The starting design was an antibody Fv directed against a HEPN domain-containing protein from Streptomycetaceae. Every complex described here was modeled, and every binding outcome was a prediction rather than a measurement.

Target: MSSFNEVANLRATEVQVLTEAKKTLGAVYLVGYVVECRLKHFLQLNGIPFPRSGREGHNLRGLWQSTGFTKPYGHPSLFIEHWDTELRYRIALPAGVDAEDLLQGGQQLAGWVATRIRQSGSRAGSRRRRQR

Starting design: VH: QVQLKESGPGLVAPSQSLSITCTVSGFSLTSYSIHWVRQPPGKGLEWLGIIWVDGDTNYDSALMSRLSISKDNSKSQVFLKMNSLQSTDTAMYYCASMLEKTLKGMEYWGQGTLVTVSA VL: DVLMTQTPLSLPVSLGDQASISCRSSQIPQFKYGNQNFEWYLQKPGQSPKLLIYKISKRASGVPDRFSGSGSGTDFTLKISGVEAEDLGVYYCFQGYFEYLTFGGGTQLEIK

Structure prediction before any mutation:
Amino acid sequence: MSSFNEVANLRATEVQVLTEAKKTLGAVYLVGYVVECRLKHFLQLNGIPFPRSGREGHNLRGLWQSTGFTKPYGHPSLFIEHWDTELRYRIALPAGVDAEDLLQGGQQLAGWVATRIRQSGSRAGSRRRRQR
Amino acid sequence: QVQLKESGPGLVAPSQSLSITCTVSGFSLTSYSIHWVRQPPGKGLEWLGIIWVDGDTNYDSALMSRLSISKDNSKSQVFLKMNSLQSTDTAMYYCASMLEKTLKGMEYWGQGTLVTVSA
Amino acid sequence: DVLMTQTPLSLPVSLGDQASISCRSSQIPQFKYGNQNFEWYLQKPGQSPKLLIYKISKRASGVPDRFSGSGSGTDFTLKISGVEAEDLGVYYCFQGYFEYLTFGGGTQLEIK
């Protein structure tokens, strides 16, 4: 069984392909799963319970709240607000919501969470030796 | 017509608490987030915190143990509270609104209220 | 924490000159996609700050096109072509990125 981190990394490469092909709404949809899997990986590494399946398992706002992270300023917060699995049935976003803004927010969020995952592992393994 | 107006205590003694009310009109707190910013006399702008549409808050890390932001959407009011005041908290205090959906920054500002922390 | 280093602190100009103001963030870009939430504000004497530029280069409503913003990564610039008397005051940059929201130290634009 693939880890959440392995799945997230594979989906991130697929997001890159869609982005380069200018398939922005498809990239927005798929980057939400990169974020979901990285949030689940973070929660798992920190022993925090989370919904593994169903509607709540895809609830980015709920997963974010479970991490204890503060609300991210910028396009990442727009992404958390507007992403859900119903995007798979849509050809357009709601009025006033820009797909490029969401894609940028999702990619920034996915990268930021990846950094927090690395810092969490680094603190556990080297906290006494990394006082810089 | 969009307006924000800060109302604060003016003069406050050290170690006491500051309470400032930002009253808004011409827009809804269900669409706009509110930033708090201060400016010590003769100095630059200092970001203090934000209250989001959903009521979540972010604070400046150095001040977060002393700050609290809350709001009442039905009264169109946002509240800043700061505990354990020091003379270095003397400043003009502003509230500023941002349309959360567009992230266009702090479009509208109040005129500010001066708070002086002195014995 | 993130520091915003704004230069110069004072910028004397003659009316009609071009002015250039820089901000540098101590935040090191750790992601391929940089931060787009970078803004410029003008505070005229005795007034509240006013938004000039948002998202690095977009002018706020009513802001003349002599104001232009640019930058990426950690380095950002505001340029004013043909400075007018109403442009005098203190300019502040602002960056918001996740938990880090910070103003620069300010630049006083003043007559030579």
């Amino acid at each position: 069984m693939s880890s959440f981190n392995e799945v997230a990394n594979l989906r991130a490469t697929e997001v890159q392909v869609l982005t380069e092909a200018k398939k922005t709404l498809g990239a927005v949809y798929l980057v939400g799963y990169v974020v979901e899997c990285r949030l689940k990986h973070f929660l798992q590494l920190n022993g925090i319970p989370f919904p593994r399946s169903g509607r709540e398992g895809h609830n980015l706002r709920g997963l974010w709240q479970s991490t204890g992270f503060t609300k991210p300023y910028g396009h990442p917060s727009l992404f958390i607000e507007h992403w859900d699995t119903e995007l798979r049935y849509r050809i357009a976003l709601p009025a006033g919501v820009d797909a490029e803004d969401l894609l940028q927010g999702g990619q920034q969020l996915a990268g930021w969470v990846a950094t927090r995952i690395r810092q969490s592992g680094s603190r556990a393994g080297s906290r006494r030796r990394r006082q810089r | 017509q969009v307006q924000l107006k800060e109302s604060g205590p003016g003069l406050v003694a050290p170690s006491q608490s500051l309470s400032i009310t930002c009253t808004v009109s011409g827009f809804s707190l269900t669409s706009y987030s509110i930033h708090w910013v201060r400016q010590p006399p003769g100095k630059g702008l200092e970001w203090l915190g934000i209250i989001w549409v959903d009521g979540d808050t972010n604070y400046d890390s150095a001040l977060m143990s002393r700050l609290s932001i809350s709001k009442d959407n039905s009264k169109s009011q946002v509240f800043l509270k700061m505990n354990s005041l020091q003379s270095t908290d003397t400043a003009m205090y502003y509230c500023a609104s941002m349309l959360e959906k567009t992230l266009k920054g702090m479009e509208y500002w109040g005129q500010g209220t001066l708070v002086t922390v002195s014995a | 924490d993130v520091l915003m280093t704004q230069t110069p602190l004072s910028l004397p100009v003659s009316l009609g000159d071009q002015a250039s103001i820089s901000c540098r963030s101590s935040q090191i870009p750790q992601f391929k996609y940089g931060n787009q939430n970078f803004e410029w504000y003008l505070q005229k004497p005795g007034q509240s700050p006013k938004l000039l530029i948002y998202k690095i280069s977009k002018r706020a409503s009513g802001v003349p096109d002599r104001f232009s913003g640019s930058g990426s990564g950690t380095d950002f610039t505001l340029k004013i072509s043909g400075v007018e008397a109403e442009d005098l005051g203190v300019y502040y940059c602002f960056q918001g990125y996740f938990e880090y929201l910070t103003f620069g130290g300010g630049t006083q634009l003043e007559i030579k």

Residues are numbered sequentially along each chain, with the binder's marked heavy or light. The Fv closed around a target loop bearing Tyr73, which touched heavy His35, Trp52 and Met98 and light Asn37 and Leu101. Light Phe98 formed a backbone hydrogen bond with that tyrosine and lay against target Trp64, Pro72, Pro76, Gln108, Leu109 and Trp112, a largely hydrophobic patch. Salt bridges joined heavy Asp54, light Lys55 and light Glu99 to target Lys71, Asp101 and Arg116, respectively.

## Candidate 1

For heavy Lys101 to Arg with light Asn37 to Gln, the predicted verdict was unchanged binding. Arginine settled against target Gly96 and Val97, in a region lysine had only grazed, while glutamine kept target Tyr73 and added Gly74. Both changes preserved their side chain's character, and neither was kept.

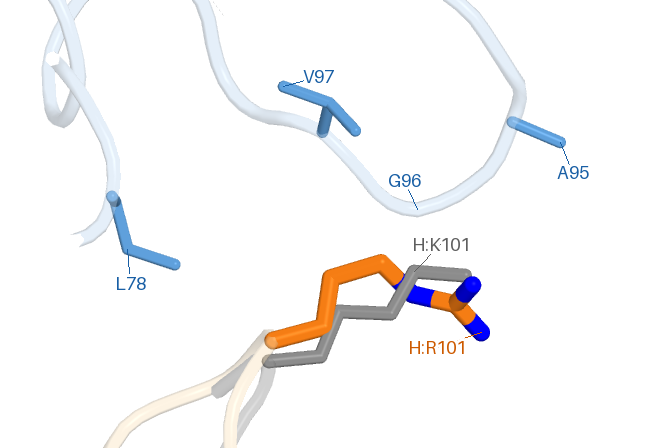
Heavy Lys101 (old, gray) to Arg (new, orange), with target Leu78, Ala95, Gly96 and Val97 in blue. Only one of the repeated predictions is pictured each time, with dashes for its possible hydrogen bonds; a bond that most other predictions lack is treated as absent in the text.

## Candidate 2

Against the working design, light Gly34 to Ala likely tied on predicted binding. Glycine had scarcely reached target Gln108, whereas alanine's backbone hydrogen-bonded to it. The added contact in CDR-L1 brought no evident benefit, and glycine stayed.

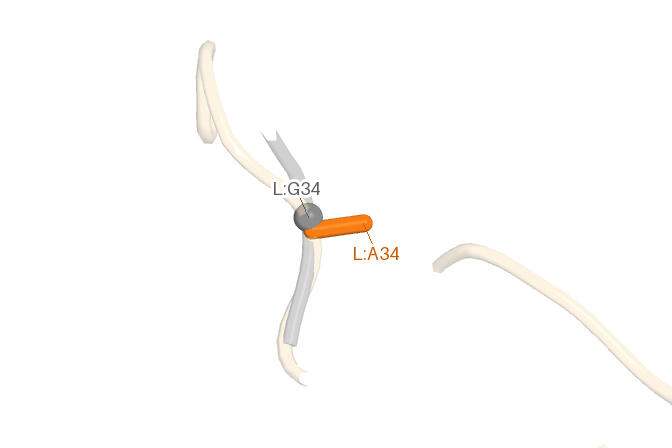
Light Gly34 to Ala, with no target residue close enough to draw.

## Candidate 3

Under light Phe31 to Glu and light Phe98 to Glu, modeled binding was essentially unaffected. Light Glu98 kept the backbone bond to target Tyr73 but touched only Trp112 of the hydrophobic patch. Light Glu31 hydrogen-bonded to target Gln108, where phenylalanine had lacked a stable partner. That gain may have offset the lost packing. Neither change was retained.

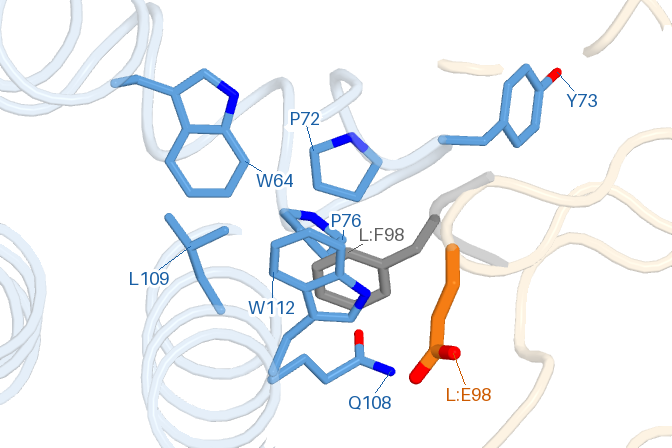
Light Phe98 to Glu, with target Trp64, Pro72, Tyr73, Pro76 and Trp112.

## Candidate 4

Following heavy Met98 to Phe, the binder was predicted to bind more strongly. Both side chains rested on target Tyr73 from CDR-H3, but a rigid aromatic ring probably fitted the tyrosine better than flexible methionine. This became the working design.

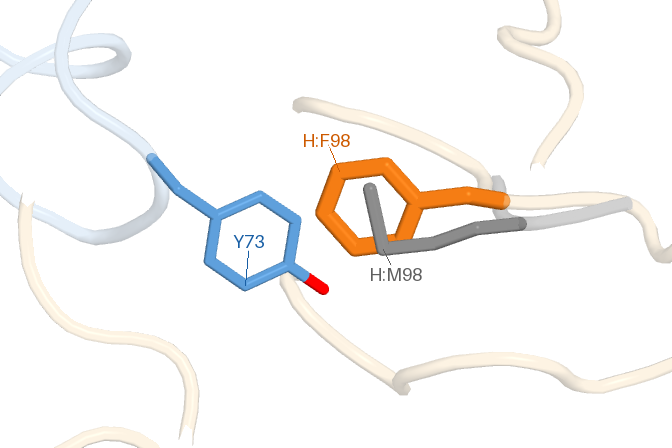
Heavy Met98 to Phe beside target Tyr73.

## Candidate 5

The binder carrying light Asn37 to Asp matched the working design in computed binding. Asparagine had touched target Tyr73 and hydrogen-bonded to His75. Aspartate gave up the former contact and bonded to both the side chain and backbone of His75. This apparently even trade was not adopted.

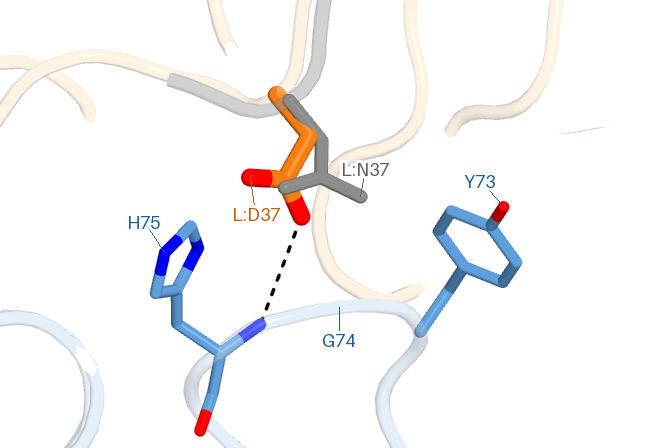
Light Asn37 to Asp, with target Tyr73, Gly74 and His75.

## Candidate 6

For light Phe31 to Trp with light Gly96 to Arg, the predicted verdict was greatly reduced binding. The phenylalanine had leaned on target Gln108, and the glycine had brushed Tyr73. The variant could not be placed reliably, so no new contacts explained the loss. A bulky, charged arginine may have crowded the tyrosine, but the changes were not tested separately. Both were dropped.

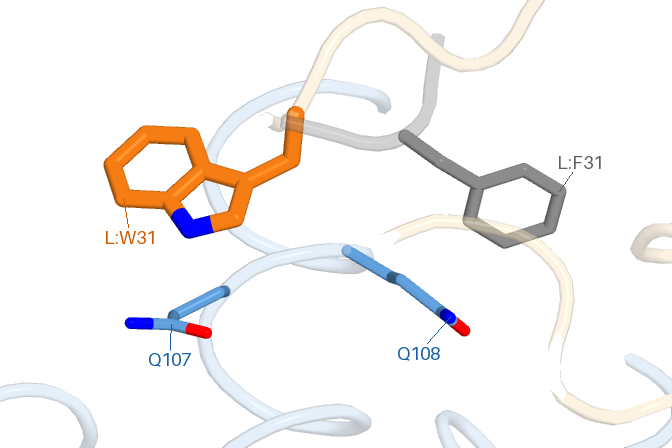
Light Phe31 to Trp, overlaid on the earlier pose, with target Gln107 and Gln108.

## Candidate 7

Against the working design, light Gln36 to Thr was predicted to tie. Glutamine had made only glancing contact with target Gln104, and the shorter threonine found no lasting partner, so little seemed at stake. The working design stood.

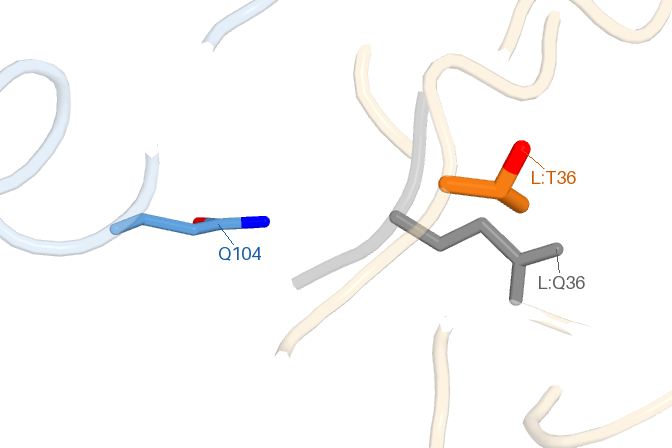
Light Gln36 to Thr near target Gln104.

## Candidate 8

Under light Gln30 to Asp together with light Gln36 to Thr, modeled binding was better. Both glutamines had merely skimmed the target. Aspartate now sat against target Thr115, and threonine hydrogen-bonded to target His75, Gln104 and Gln108. Heavy Asp56 also gained a salt bridge to target Lys71, although light Asn35 and Asn37 lost hydrogen bonds.

Since threonine alone had tied, the aspartate appeared necessary, perhaps because it reseated CDR-L1 along the target helix. Both changes were carried forward.

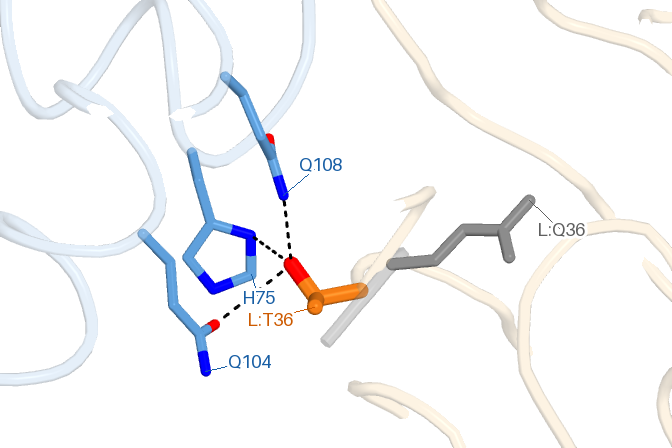
Light Gln36 to Thr, with target His75, Gln104 and Gln108.

## Candidate 9

Following light Phe98 to Glu, the binder was expected to bind far more weakly. The backbone bond to target Tyr73 survived, but the side chain's packing shrank to Trp112 and the pose moved. A carboxylate probably suited this nonpolar surface poorly. The same change had been tolerated in candidate 3, where light Glu31 or the earlier background may have masked its cost. Phenylalanine stayed.

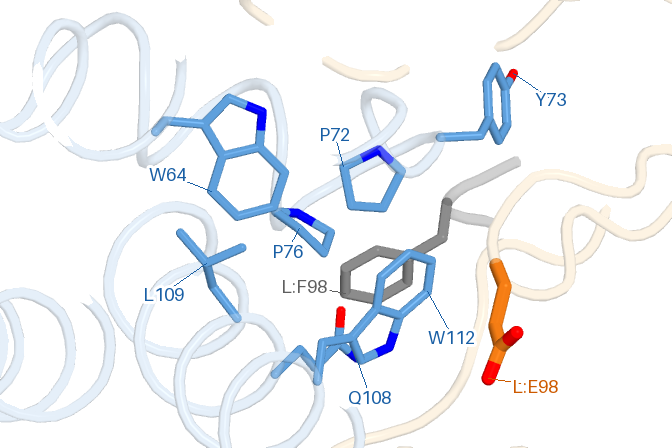
Light Phe98 to Glu, with target Trp64, Tyr73, Leu109 and Trp112.

## Candidate 10

The binder carrying heavy Trp52 to Tyr, light Phe31 to Asp and light Asn35 to Ser outperformed the working design in predicted binding. In CDR-H2, tyrosine kept target Lys71 and Tyr73 while releasing Ser77. Light position 31 moved from target Gly111 and Trp112 to Gln107, and serine nestled against target Gln104 and Gln108, the latter only grazed before.

Small polar residues plausibly suited this glutamine-rich helix, though the candidate alone could not apportion credit. Heavy Asp56 and Asn58 lost polar links to target Lys71, yet all three changes entered the working design.

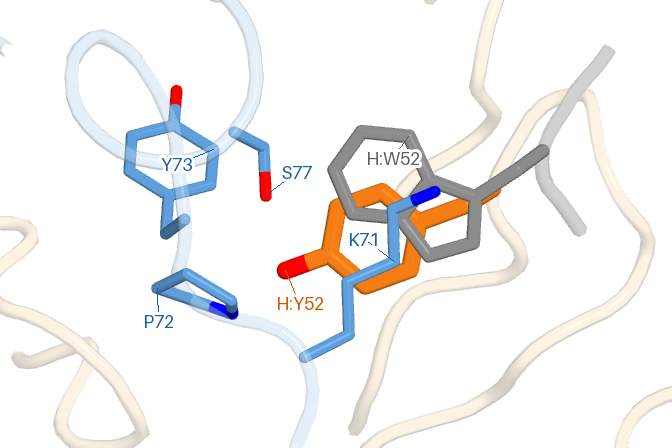
Heavy Trp52 to Tyr, with target Lys71, Pro72, Tyr73 and Ser77.

## Candidate 11

For light Lys32 to His, light Phe98 to Leu and light Tyr100 to Glu, the computed verdict was sharply reduced binding. Histidine lost lysine's hydrogen bond to target Gln16, and glutamate lost tyrosine's faint contact with target Arg128. Leucine kept the backbone bond but reached only Trp112 in the target patch, suggesting that hydrophobicity alone could not replace the broad ring. No single change could be blamed, and none was kept.

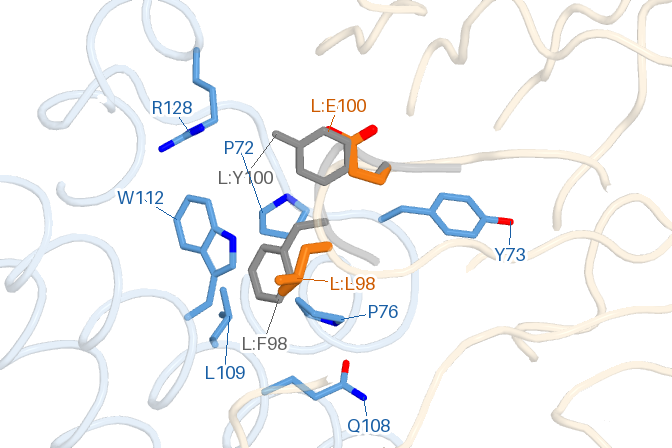
Light Phe98 to Leu and Tyr100 to Glu, with target Tyr73, Pro76, Trp112 and Arg128.

## Candidate 12

Against the working design, light Leu101 to Phe likely lost on predicted binding. Either CDR-L3 side chain touched target Tyr73. Elsewhere, heavy Asp54 gained a salt bridge to target Arg61, while light Lys32 let go of target Gln16. The larger ring may have nudged the interface out of register, and leucine remained.

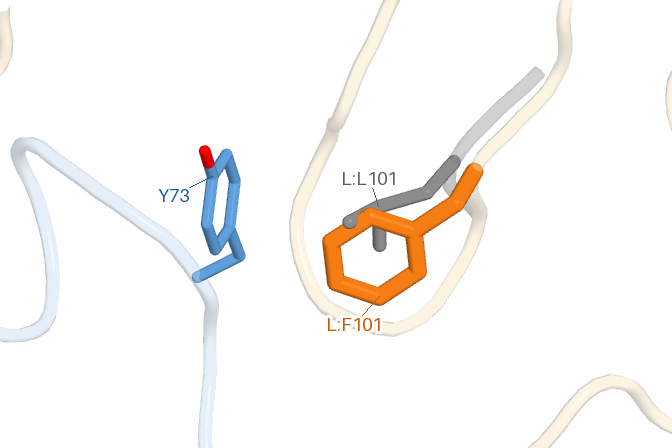
Light Leu101 to Phe beside target Tyr73.

## Candidate 13

Under heavy Asp54 to Tyr, light Phe94 to Tyr and light Leu101 to Gly, modeled binding was much worse. The aspartate had paired with target Lys71, while the leucine had supported Tyr73 and the phenylalanine had just reached it. No trustworthy complex emerged, so lost charge pairing and a cavity beside Tyr73 were only possible explanations. All three changes were discarded.

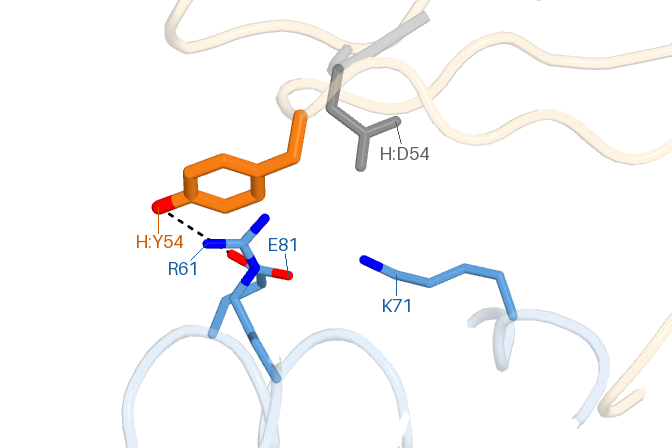
Heavy Asp54 to Tyr, with target Arg61, Lys71 and Glu81.

## Candidate 14

Following heavy Lys101 to Tyr, heavy Leu103 to Asn and light Glu99 to Asp, the binder was predicted to bind more weakly. Tyrosine preserved lysine's contacts with target Ala95 through Val97 and added His82, and aspartate stayed on target Thr70. Asparagine bonded to the backbone of target His75 but lacked leucine's reach to Leu78 and Asp101. That lost packing may have mattered, as may light Lys32 leaving target Gln16. The set was rejected.

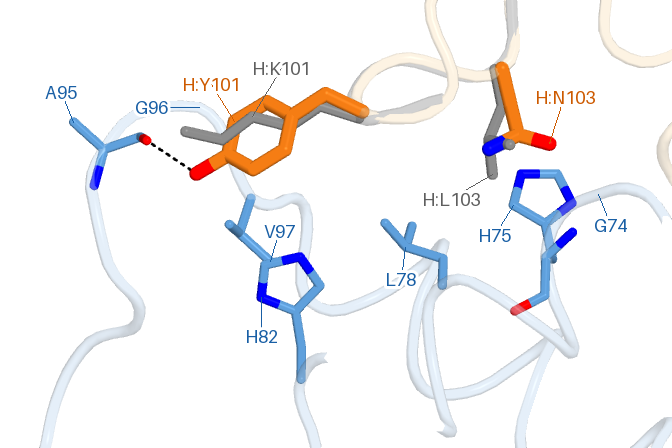
Heavy Lys101 to Tyr and Leu103 to Asn, with target His75, Leu78, His82 and Ala95 through Val97.

## Candidate 15

The binder carrying heavy Tyr52 to Trp underperformed the working design in computed binding. This reversal isolated one change from candidate 10 and supported keeping tyrosine. Both rings touched target Lys71 and Tyr73, so direct contacts did not explain the difference. Tryptophan's bulk may have acted indirectly, since heavy Asn58 and Leu103 lost contact with target Thr70 and Asp101, respectively.

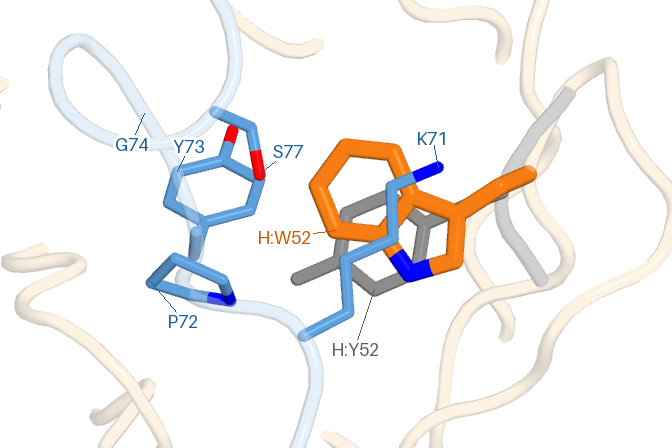
Heavy Tyr52 to Trp, with target Lys71 through Gly74 and Ser77.

## Candidate 16

For heavy Phe98 to Tyr with light Tyr97 to Leu, the predicted verdict was greatly reduced binding. The new tyrosine still met target Tyr73, while leucine lost slight contacts with target Gln108 and Trp112. Heavy Lys101 lost its bond to target Ala95, and heavy Asp54 approached the like-charged target Glu81. An awkwardly buried hydroxyl or a less well supported CDR-L3 could have contributed. Neither change was kept.

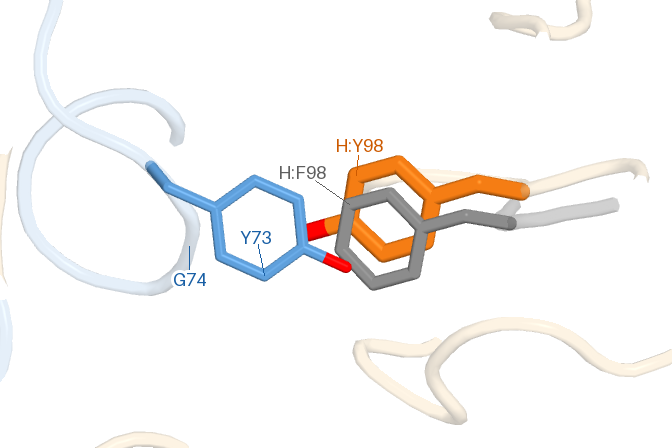
Heavy Phe98 to Tyr, with target Tyr73 and Gly74.

## The final design

Candidate 10 was the best overall, with predicted binding far better than at the start. It carried heavy Trp52 to Tyr and Met98 to Phe, plus light Gln30 to Asp, Phe31 to Asp, Asn35 to Ser and Gln36 to Thr.

Final design: VH: QVQLKESGPGLVAPSQSLSITCTVSGFSLTSYSIHWVRQPPGKGLEWLGIIYVDGDTNYDSALMSRLSISKDNSKSQVFLKMNSLQSTDTAMYYCASFLEKTLKGMEYWGQGTLVTVSA VL: DVLMTQTPLSLPVSLGDQASISCRSSQIPDDKYGSTNFEWYLQKPGQSPKLLIYKISKRASGVPDRFSGSGSGTDFTLKISGVEAEDLGVYYCFQGYFEYLTFGGGTQLEIK

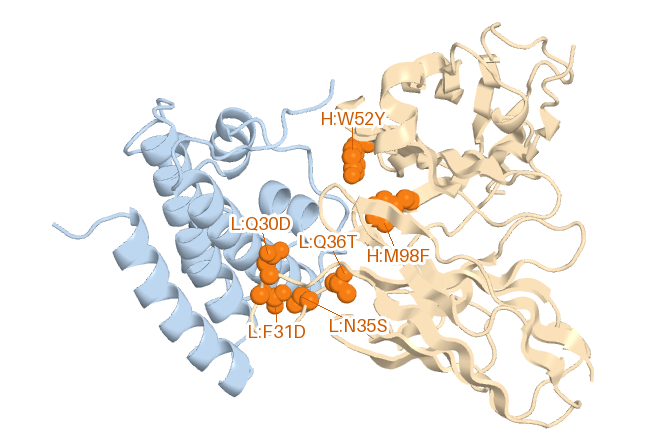
The final complex, with the target pale blue, the binder pale orange and the changed side chains as orange spheres.

## What the target wanted

The predictions favored a closely fitted enclosure for target Tyr73, with phenylalanine at heavy 98, tyrosine at heavy 52 and leucine at light 101. They also favored phenylalanine at light 98 across the hydrophobic patch and, as a group, small polar or acidic residues at light 30, 31, 35 and 36 along the target helix. Heavy Asp54, heavy Leu103 and light Lys32 appeared worth preserving for their salt bridge, packing and hydrogen bond, respectively, though each was changed only in combination.

The predictions argued against extra bulk at heavy 52 or light 101, and generally against removing the ring at light 98. New hydrogen bonds were an unreliable guide, since they appeared in candidates that won, tied and lost.